# Fitting a minibinder to a Pseudonocardia CBS domain protein

A helical glutamate, ringed by the binder's arginines, is the landmark of this site on a CBS domain-containing protein from Pseudonocardia. The structures and binding outcomes here all come from a computer model, not from experiments.

Target sequence: MPPMVESATPADPVKKIMAELVATVGYDESLRSVAQELVADEVGAVVVTSTGEPLGLISERDLVTVEATGGDLDTRQAADVMTTDLVTARREDSIESVGRLMLDAGVRHIVIKDGDDMVGLVSMRDVLAVLLEPPVSA

Starting binder: SPPAPPEVAERIKAEVRWFMAQAVRVIDEPNAEKQVKRAIRRIYRQAQRRFGLDREEIARLFDEAREEFARENPEKAEEIRKIDEIRAKVVQ

Modelled complex:
């Protein structure tokens, strides 16, 4: 079988599967605007920014939590809800180790960094797709 | 159309500079065009939704930020040209 496309393996670095053009929202946007952006970009999380500076992360789960606790999506702002203690990994970390970090930290998204710079975002679905793909036998 | 207030203009340009910094790293990857188009559409959509800016003013602010990024990153000229070509394809 000729190797036409190589799929990622759990040992590969996470940079191979991470999303690099990450969806963003402004820090002062309403949570309803955040929800609209999640739908429009077909993503589970967005990075919150101020003048280009990444500040934190909001996920679909965060919006569900706000609604479940009686919050108002039209009046709460992204900065009020975002997590700033980001769970991060390096671009060279293995996909498997990033998946374990998600489980240990209880998060579905990991921010990928290069030094102080955010360079990508990886979701639990991205990791799961690699882990469930049968290995390609040589 | 009247120009955006300076604070709004700087916010849009900051988002464009952030986009450019990310895009130049990935522009040569096989699926880059789709991701770049989506990111550019997001910038336009958010500028219209949040600030009521029309397409012409958003394009002008995008151009200004793109020129600033190019001056700061002369070694990325080829990547920036590829991003320019993709932007020209975006209808919005």
């Amino acid at each position: 079988m000729p190797p036409m496309v190589e799929s990622a393996t759990p040992a590969d670095p996470v940079k191979k599967i991470m999303a690099e053009l990450v969806a963003t929202v402004g820090y002062d946007e309403s949570l309803r605007s955040v929800a609209q952006e999640l739908v429009a970009d077909e993503v589970g999380a967005v990075v919150v920014t101020s003048t280009g500076e990444p500040l934190g992360l909001i996920s679909e789960r965060d919006l569900v939590t706000v609604e479940a606790t009686g919050g108002d999506l039209d009046t709460r702002q992204a900065a009020d809800v975002m997590t700033t203690d980001l769970v991060t990994a390096r671009r060279e970390d293995s996909i498997e180790s990033v998946g374990r970090l998600m489980l240990d930290a209880g998060v579905r998204h990991i921010v990928i960094k290069d030094g102080d710079d955010m360079v990508g975002l990886v979701s639990m679905r991205d990791v799961l797709a690699v882990l469930l793909e049968p290995p390609v036998s040589a | 159309s009247p120009p955006a207030p300076p604070e709004v203009a700087e916010r849009i340009k900051a988002e464009v500079r952030w986009f450019m910094a990310q895009a130049v790293r990935v522009i040569d990857e096989p699926n880059a065009e789709k991701q770049v188009k989506r990111a550019i559409r997001r910038i336009y959509r958010q500028a219209q939704r949040r600030f009521g800016l029309d397409r012409e003013e958003i394009a002008r602010l995008f151009d200004e930020a793109r020129e600033e990024f190019a001056r700061e990153n002369p070694e990325k000229a080829e990547e920036i040209r590829k991003i320019d070509e993709i932007r020209a394809k975006v209808v919005q």

Each round makes replacements in the template, meaning the best design so far, and is judged against it. Residues belong to the binder unless I call them the target's.

## Round 1: W18F and V26A

With W18F and V26A, predicted affinity for the target increases. Both sit on helix 1. F18 keeps the tryptophan's packing against target T24, G52 and P54 but gives up target M118. A26 lets go of target L21, which F19 and Q22 now cover, and Q22 gains a hydrogen bond to the backbone of target V22. Smaller side chains may let the helix settle better. Both replacements enter the template.

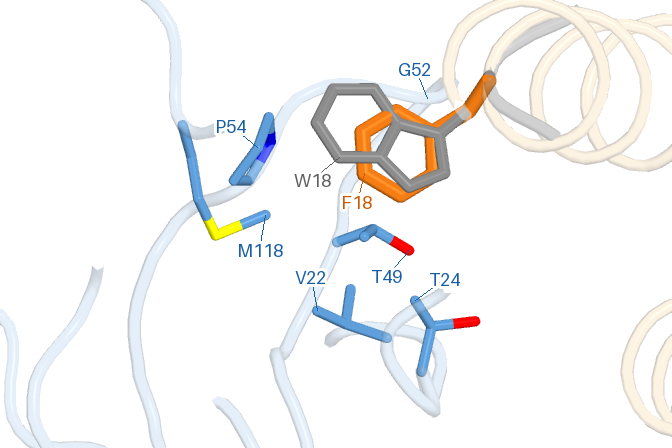
W18F near target T24, G52, P54 and M118, with the old side chain gray, the new one orange and target residues blue. The close-ups each come from a single predicted structure, whose polar contacts are dashed; a bond that most other predictions lack is treated as absent in the text.

## Round 2: E15V and R38L

Should E15V and R38L be adopted, the target is expected to be held far more weakly. E15 on helix 1 hydrogen-bonds to target T49, while R38 on helix 2 bonds to the backbone of target D41 and pairs with target E42. Nonpolar side chains can do none of this, and neither finds a stable contact. The template stays.

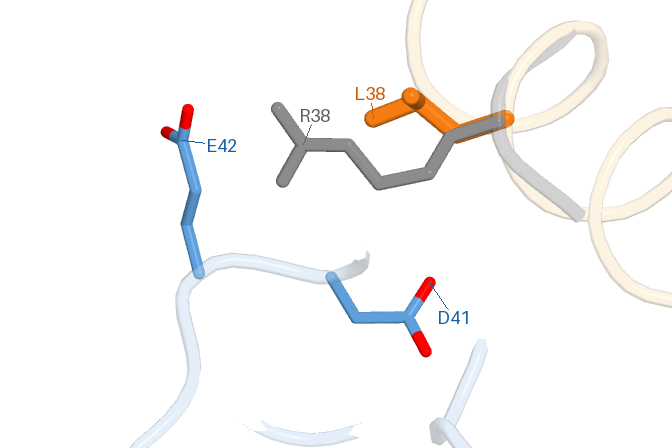
R38L beside target D41 and E42.

## Round 3: R45V and R49K

Bottom line on R45V and R49K: much poorer predicted binding. On helix 2, R45 forms salt bridges with target E37 and D41, and R49 with target E29 and E37. Valine disengages, and lysine manages only a hydrogen bond to target Q36. Since lysine is still positive, I suspect this acidic patch needs arginine's reach and broad guanidinium group too.

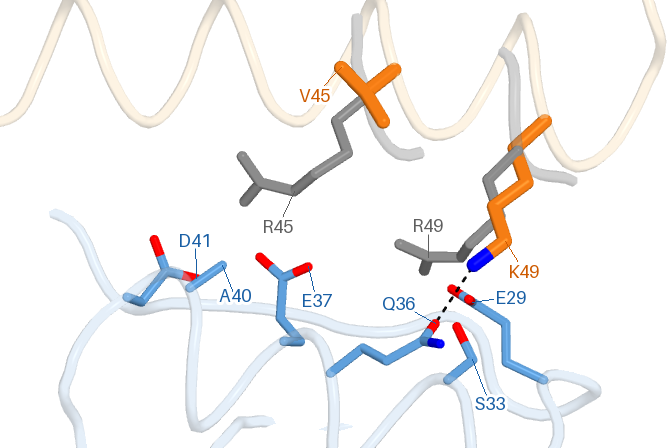
R45V and R49K facing target E29, Q36, E37 and D41.

## Round 4: Q35I and R50Y

The Q35I and R50Y mutant is classed as affinity-reducing in the prediction. On helix 2, I35 rests against target L21 as the glutamine does. Y50 still lies against target E29 but forfeits the salt bridges to target D28 and E29, and R49 loses its bridge to target E29 as well. The missing charge is the likelier cause.

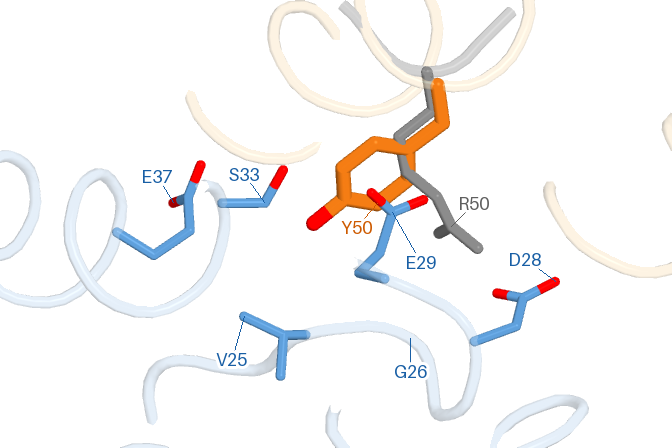
R50Y near target D28 and E29.

## Round 5: F18E and Q35N

Here's my read on F18E and Q35N: a large predicted loss in affinity. Glutamate abandons the ring's contacts with target T24, G52 and P54, plausibly because burying a charge there is costly. N35 only grazes target L21. Hydrogen bonds from E15, Q22 and R38 also disappear, so the disturbance reaches both helices.

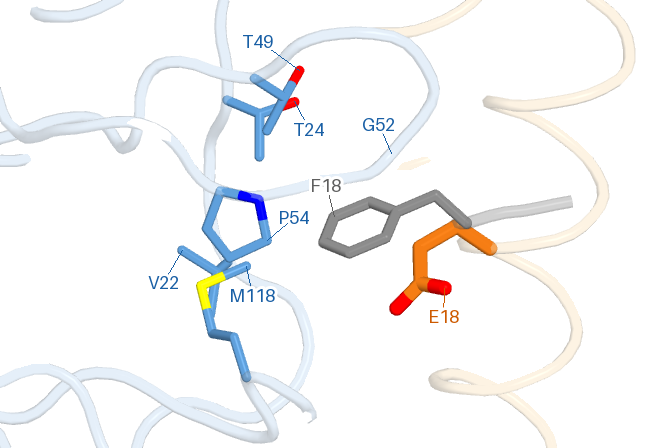
F18E at the patch around target T24, G52 and P54.

## Round 6: F18A and A26M

If F18A and A26M go in, modelled affinity decreases. M26 and A39 pick up target L21, but A18 merely brushes target G52. A14 slips off target T51, and E15 and Q22 lose hydrogen bonds. The extra packing apparently cannot make up for a missing aromatic ring.

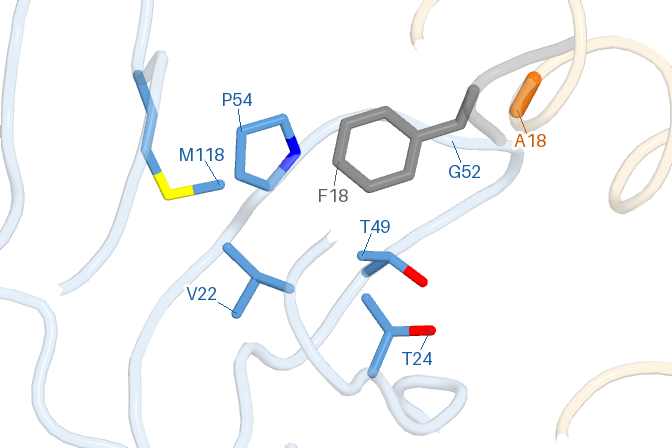
F18A opposite target T24, G52 and P54.

## Round 7: A14G and A21K

Should A14G and A21K be adopted, the target is predicted to be held more tightly. On helix 1, glycine trades alanine's packing against target T51 for a light touch on target T51 and G52. K21 just reaches target D117, where alanine has no partner, and E15 gains a hydrogen bond to the backbone of target G52. Room for the target loop or charge attraction could explain the gain. Both are carried forward.

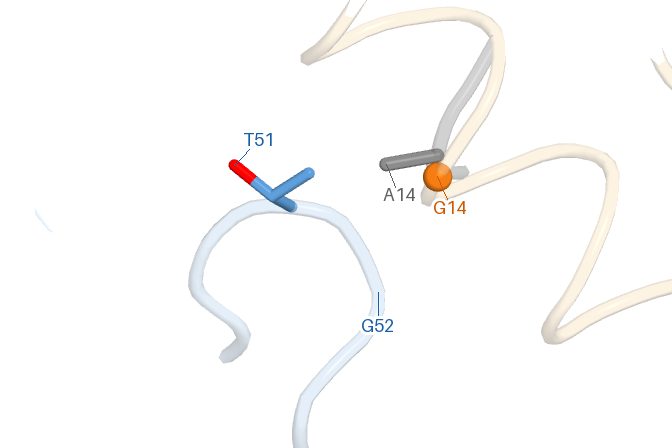
A14G next to target T51 and G52.

## Round 8: Q46E and R49Y

The bottom line for Q46E and R49Y is far poorer computed binding. Q46 on helix 2 hydrogen-bonds to target E37 and the backbone of target T24. Glutamate lacks the amide's donor group and puts a negative charge near target E29. Y49 loses the arginine's salt bridges, and R45 parts from target D41. A new bridge from R42 to target E37 evidently falls short of compensating.

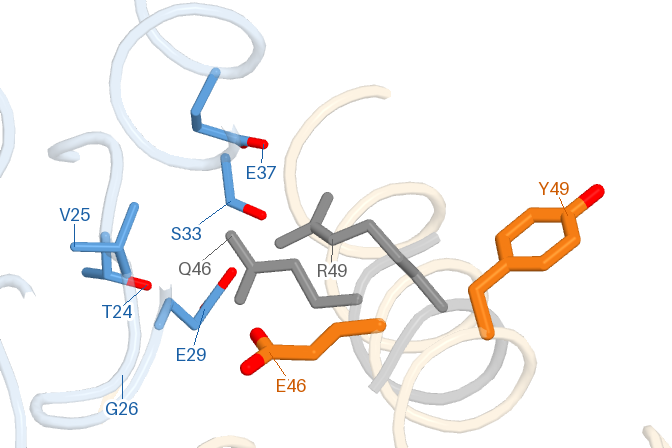
Q46E and R49Y near target T24, E29 and E37.

## Round 9: E10D and Q35Y

The prediction classes the E10D and Q35Y mutant as roughly affinity-neutral. Either acid at position 10 on helix 1 only skims target T51. Y35 and V36 ease away from target L21 while A26 moves onto it, which looks like an even trade. Neither replacement is kept.

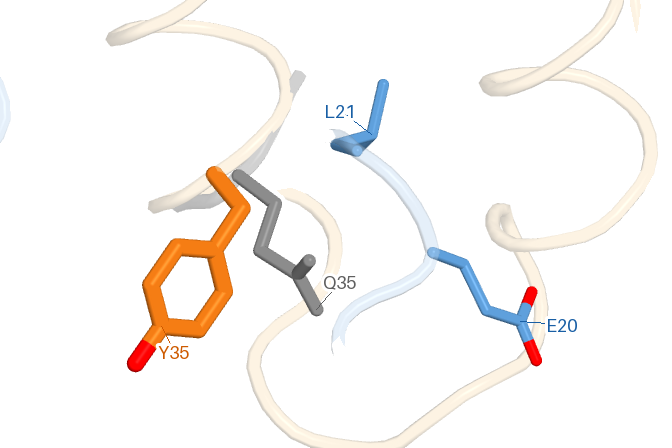
Q35Y beside target E20 and L21.

## Round 10: R11K and E15V

My read on R11K and E15V is a loss in predicted affinity. K11 on helix 1 preserves the salt bridge to target D28, whereas V15 gives up the hydrogen bonds to target T49 and the backbone of target G52. That points toward valine, whose branched shape also suits helices poorly, though its effect is not isolated.

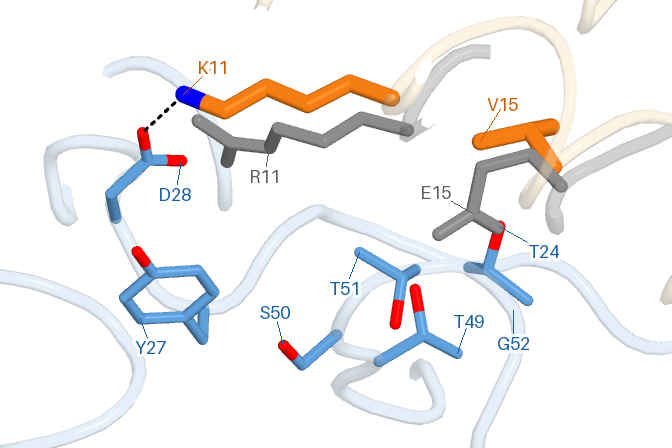
R11K and E15V near target D28, T49 and G52.

## Round 11: R17E and R38K

With R17E and R38K, affinity is expected to stay about where it is. Reversing the charge at position 17 on helix 1 removes only a glancing contact with target T51. K38 reproduces the arginine's packing and backbone hydrogen bond at target D41, so either long, basic side chain seems to serve. The template is unchanged.

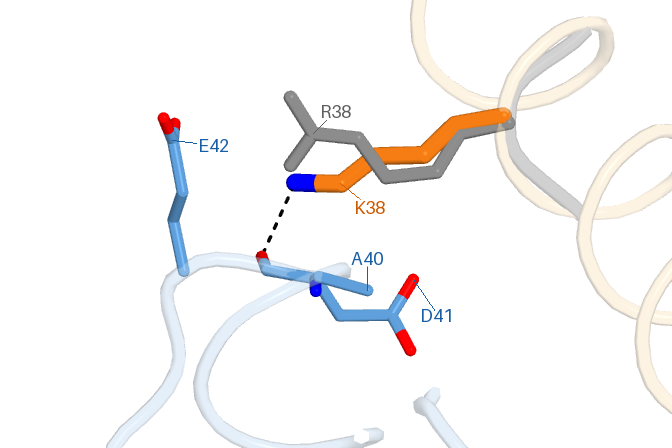
R38K alongside target A40, D41 and E42.

## Round 12: F18S and R38L

Adopt F18S and R38L, and the modelled grip on the target is much weaker. In this template F18 covers target V22, T24, G52, P54 and M118. Serine keeps only target G52, adding a hydrogen bond to its backbone, while L38 loses the bond to target D41. A small polar group seems a poor substitute for broad packing, although both replacements may contribute.

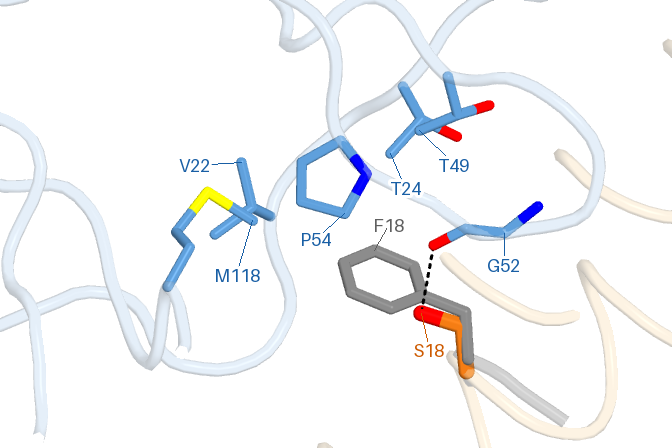
F18S among target V22, T24, G52, P54 and M118.

## Round 13: F19W, R25M and R42Q

Bottom line on F19W, R25M and R42Q: poorer predicted binding. On helix 1, W19 and M25 retain contact with target L21 and V119, respectively. On helix 2, Q42 surrenders the salt bridge to target D41 and the bond to the backbone of target V22, hydrogen-bonding to target T24 instead. Q46 loses its own bonds to target T24 and E37, so the glutamines may be competing.

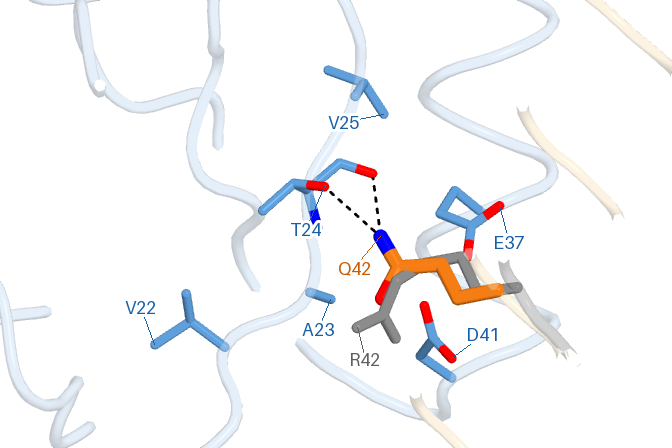
R42Q near target V22, T24, E37 and D41.

## Round 14: E10N, Q35A and R42M

For the E10N, Q35A and R42M mutant, the computed classification is affinity-enhancing. N10 stays marginal at target T51, and A35 mostly releases target L21. M42 exchanges the arginine's polar bonds for packing against target A23 and T24, while Q46 keeps its bond to the backbone of target T24.

Elsewhere, E15 gains a bond to the backbone of target T51, F18 reaches target T49, and R49 meets target S33. Flexible, nonpolar methionine may allow a better overall fit, but the credit belongs to the set, which joins the template.

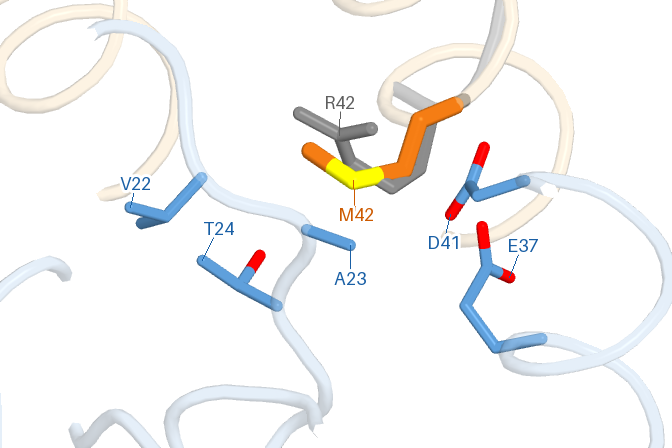
R42M beside target A23, T24, E37 and D41.

## Round 15: A23F, A26I and R38I

Here's how I read A23F, A26I and R38I: a steep drop in predicted affinity. In the template, A26 rests on target E20, while A23 and R38 lightly touch target L21 and D41, respectively. The variant cannot be placed reliably on the target, so contacts cannot explain the result. Crowding from the bulkier helix 1 residues is only a guess.

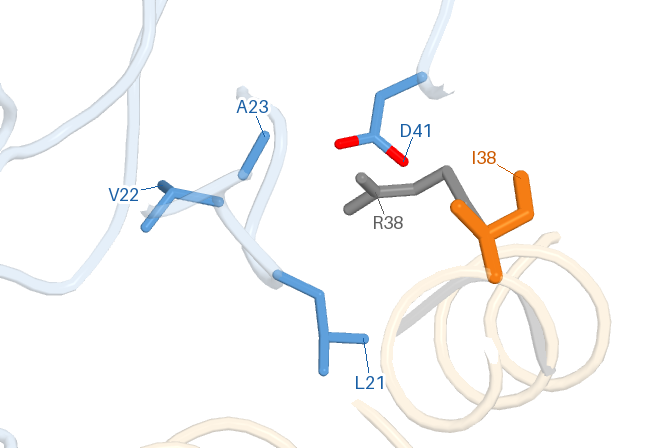
R38I near target L21, V22, A23 and D41, with the variant overlaid on the template's pose.

## Round 16: F19L, K21A and R50Y

In the event of F19L, K21A and R50Y, expected affinity falls sharply. L19 hardly reaches target L21, where phenylalanine sits snugly, and A21 removes the salt bridge that K21 now makes with target D117. Y50 lies against target D28 and E29 and bonds to the former's backbone, but loses the charge pairing. Stripping positive charge from both helices probably adds to the cost of thinner packing.

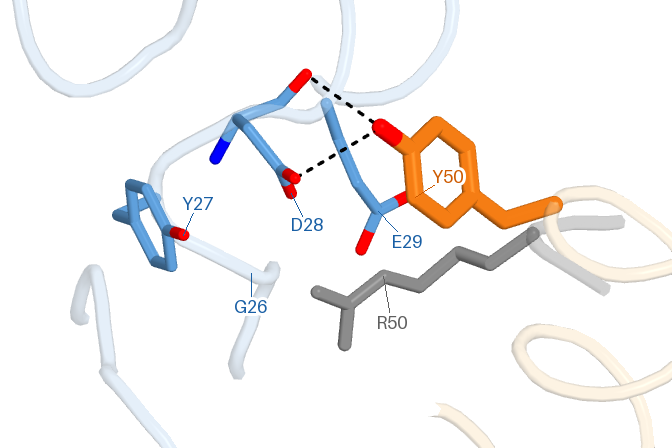
R50Y by target G26, Y27, D28 and E29.

## Round 17: R11Q, E15L and R38K

Should R11Q, E15L and R38K be adopted, the target is predicted to be held about equally tightly. L15 loses the glutamate's hydrogen bonds, and K21 its salt bridge. However, Q11 leaves target D28 to hydrogen-bond with target S50 and the backbone of target T51, and K38 bonds to the backbone of target D41. These gains may offset the losses, suggesting that E15 is replaceable when another residue holds the target loop. The template stays.

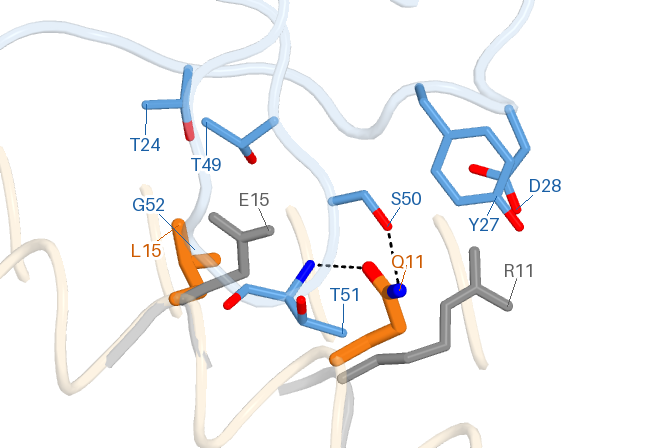
R11Q and E15L near target D28, T49, S50, T51 and G52.

## Round 18: P30A, R49L and R50K

Bottom line on P30A, R49L and R50K: much poorer modelled binding. In the binder's loop, A30 loses proline's contact with target V5. K50 still pairs with target D28 but comes off target E29, and L49 loses the salt bridges to target E29 and E37. M42 also lifts away from target A23 and T24. I mainly suspect leucine, which offers nothing to an acidic patch.

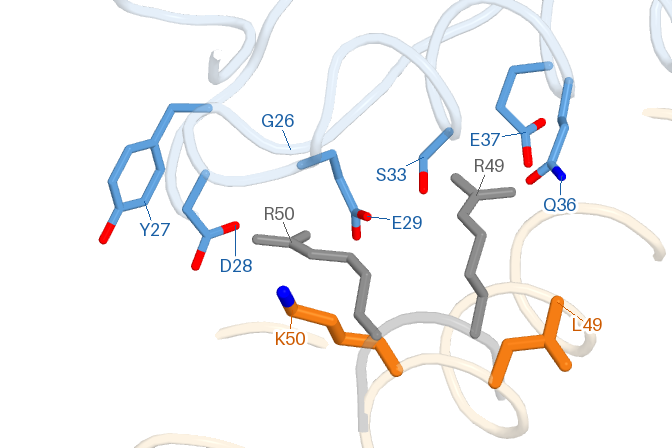
R49L and R50K facing target D28, E29, S33 and E37.

## What this target wants from a binder

The best design is the one from round 14, predicted to bind far better than the start, with a confidently modelled interface. It carries E10N, A14G, W18F, A21K, V26A, Q35A and R42M.

Final binder: SPPAPPEVANRIKGEVRFFMKQAVRAIDEPNAEKAVKRAIRMIYRQAQRRFGLDREEIARLFDEAREEFARENPEKAEEIRKIDEIRAKVVQ

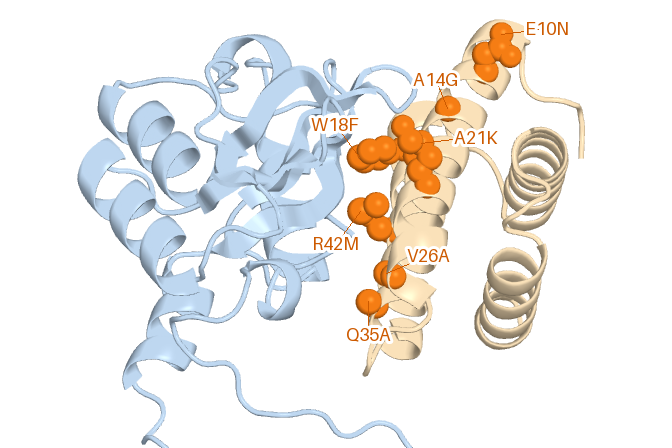
The final complex, with the target pale blue, the binder pale orange and side chains that differ from the start as orange spheres.

Replacements always come in groups here, so preferences at single positions are inferences. On helix 1, the predictions favor phenylalanine at 18 for the patch around target T24, G52 and P54, with F19 and Q22 against target L21. They also favor small residues at 14 and 26, lysine at 21 near target D117, and a hydrogen-bonding side chain at 15 or 11 for target T49 through G52.

On helix 2, they favor arginines at 45, 49 and 50 against target D28, E29, E37 and D41. Glutamine at 46 and methionine at 42 suit the area around target T24. Position 38 accepts arginine or lysine, while positions 10, 17 and 35 look more forgiving.

The predictions argue against small or acidic residues at 18, valine at 15, branched nonpolar residues at 38, an acid at 46, and giving up the arginines that face the acidic patch, even for lysine at 49.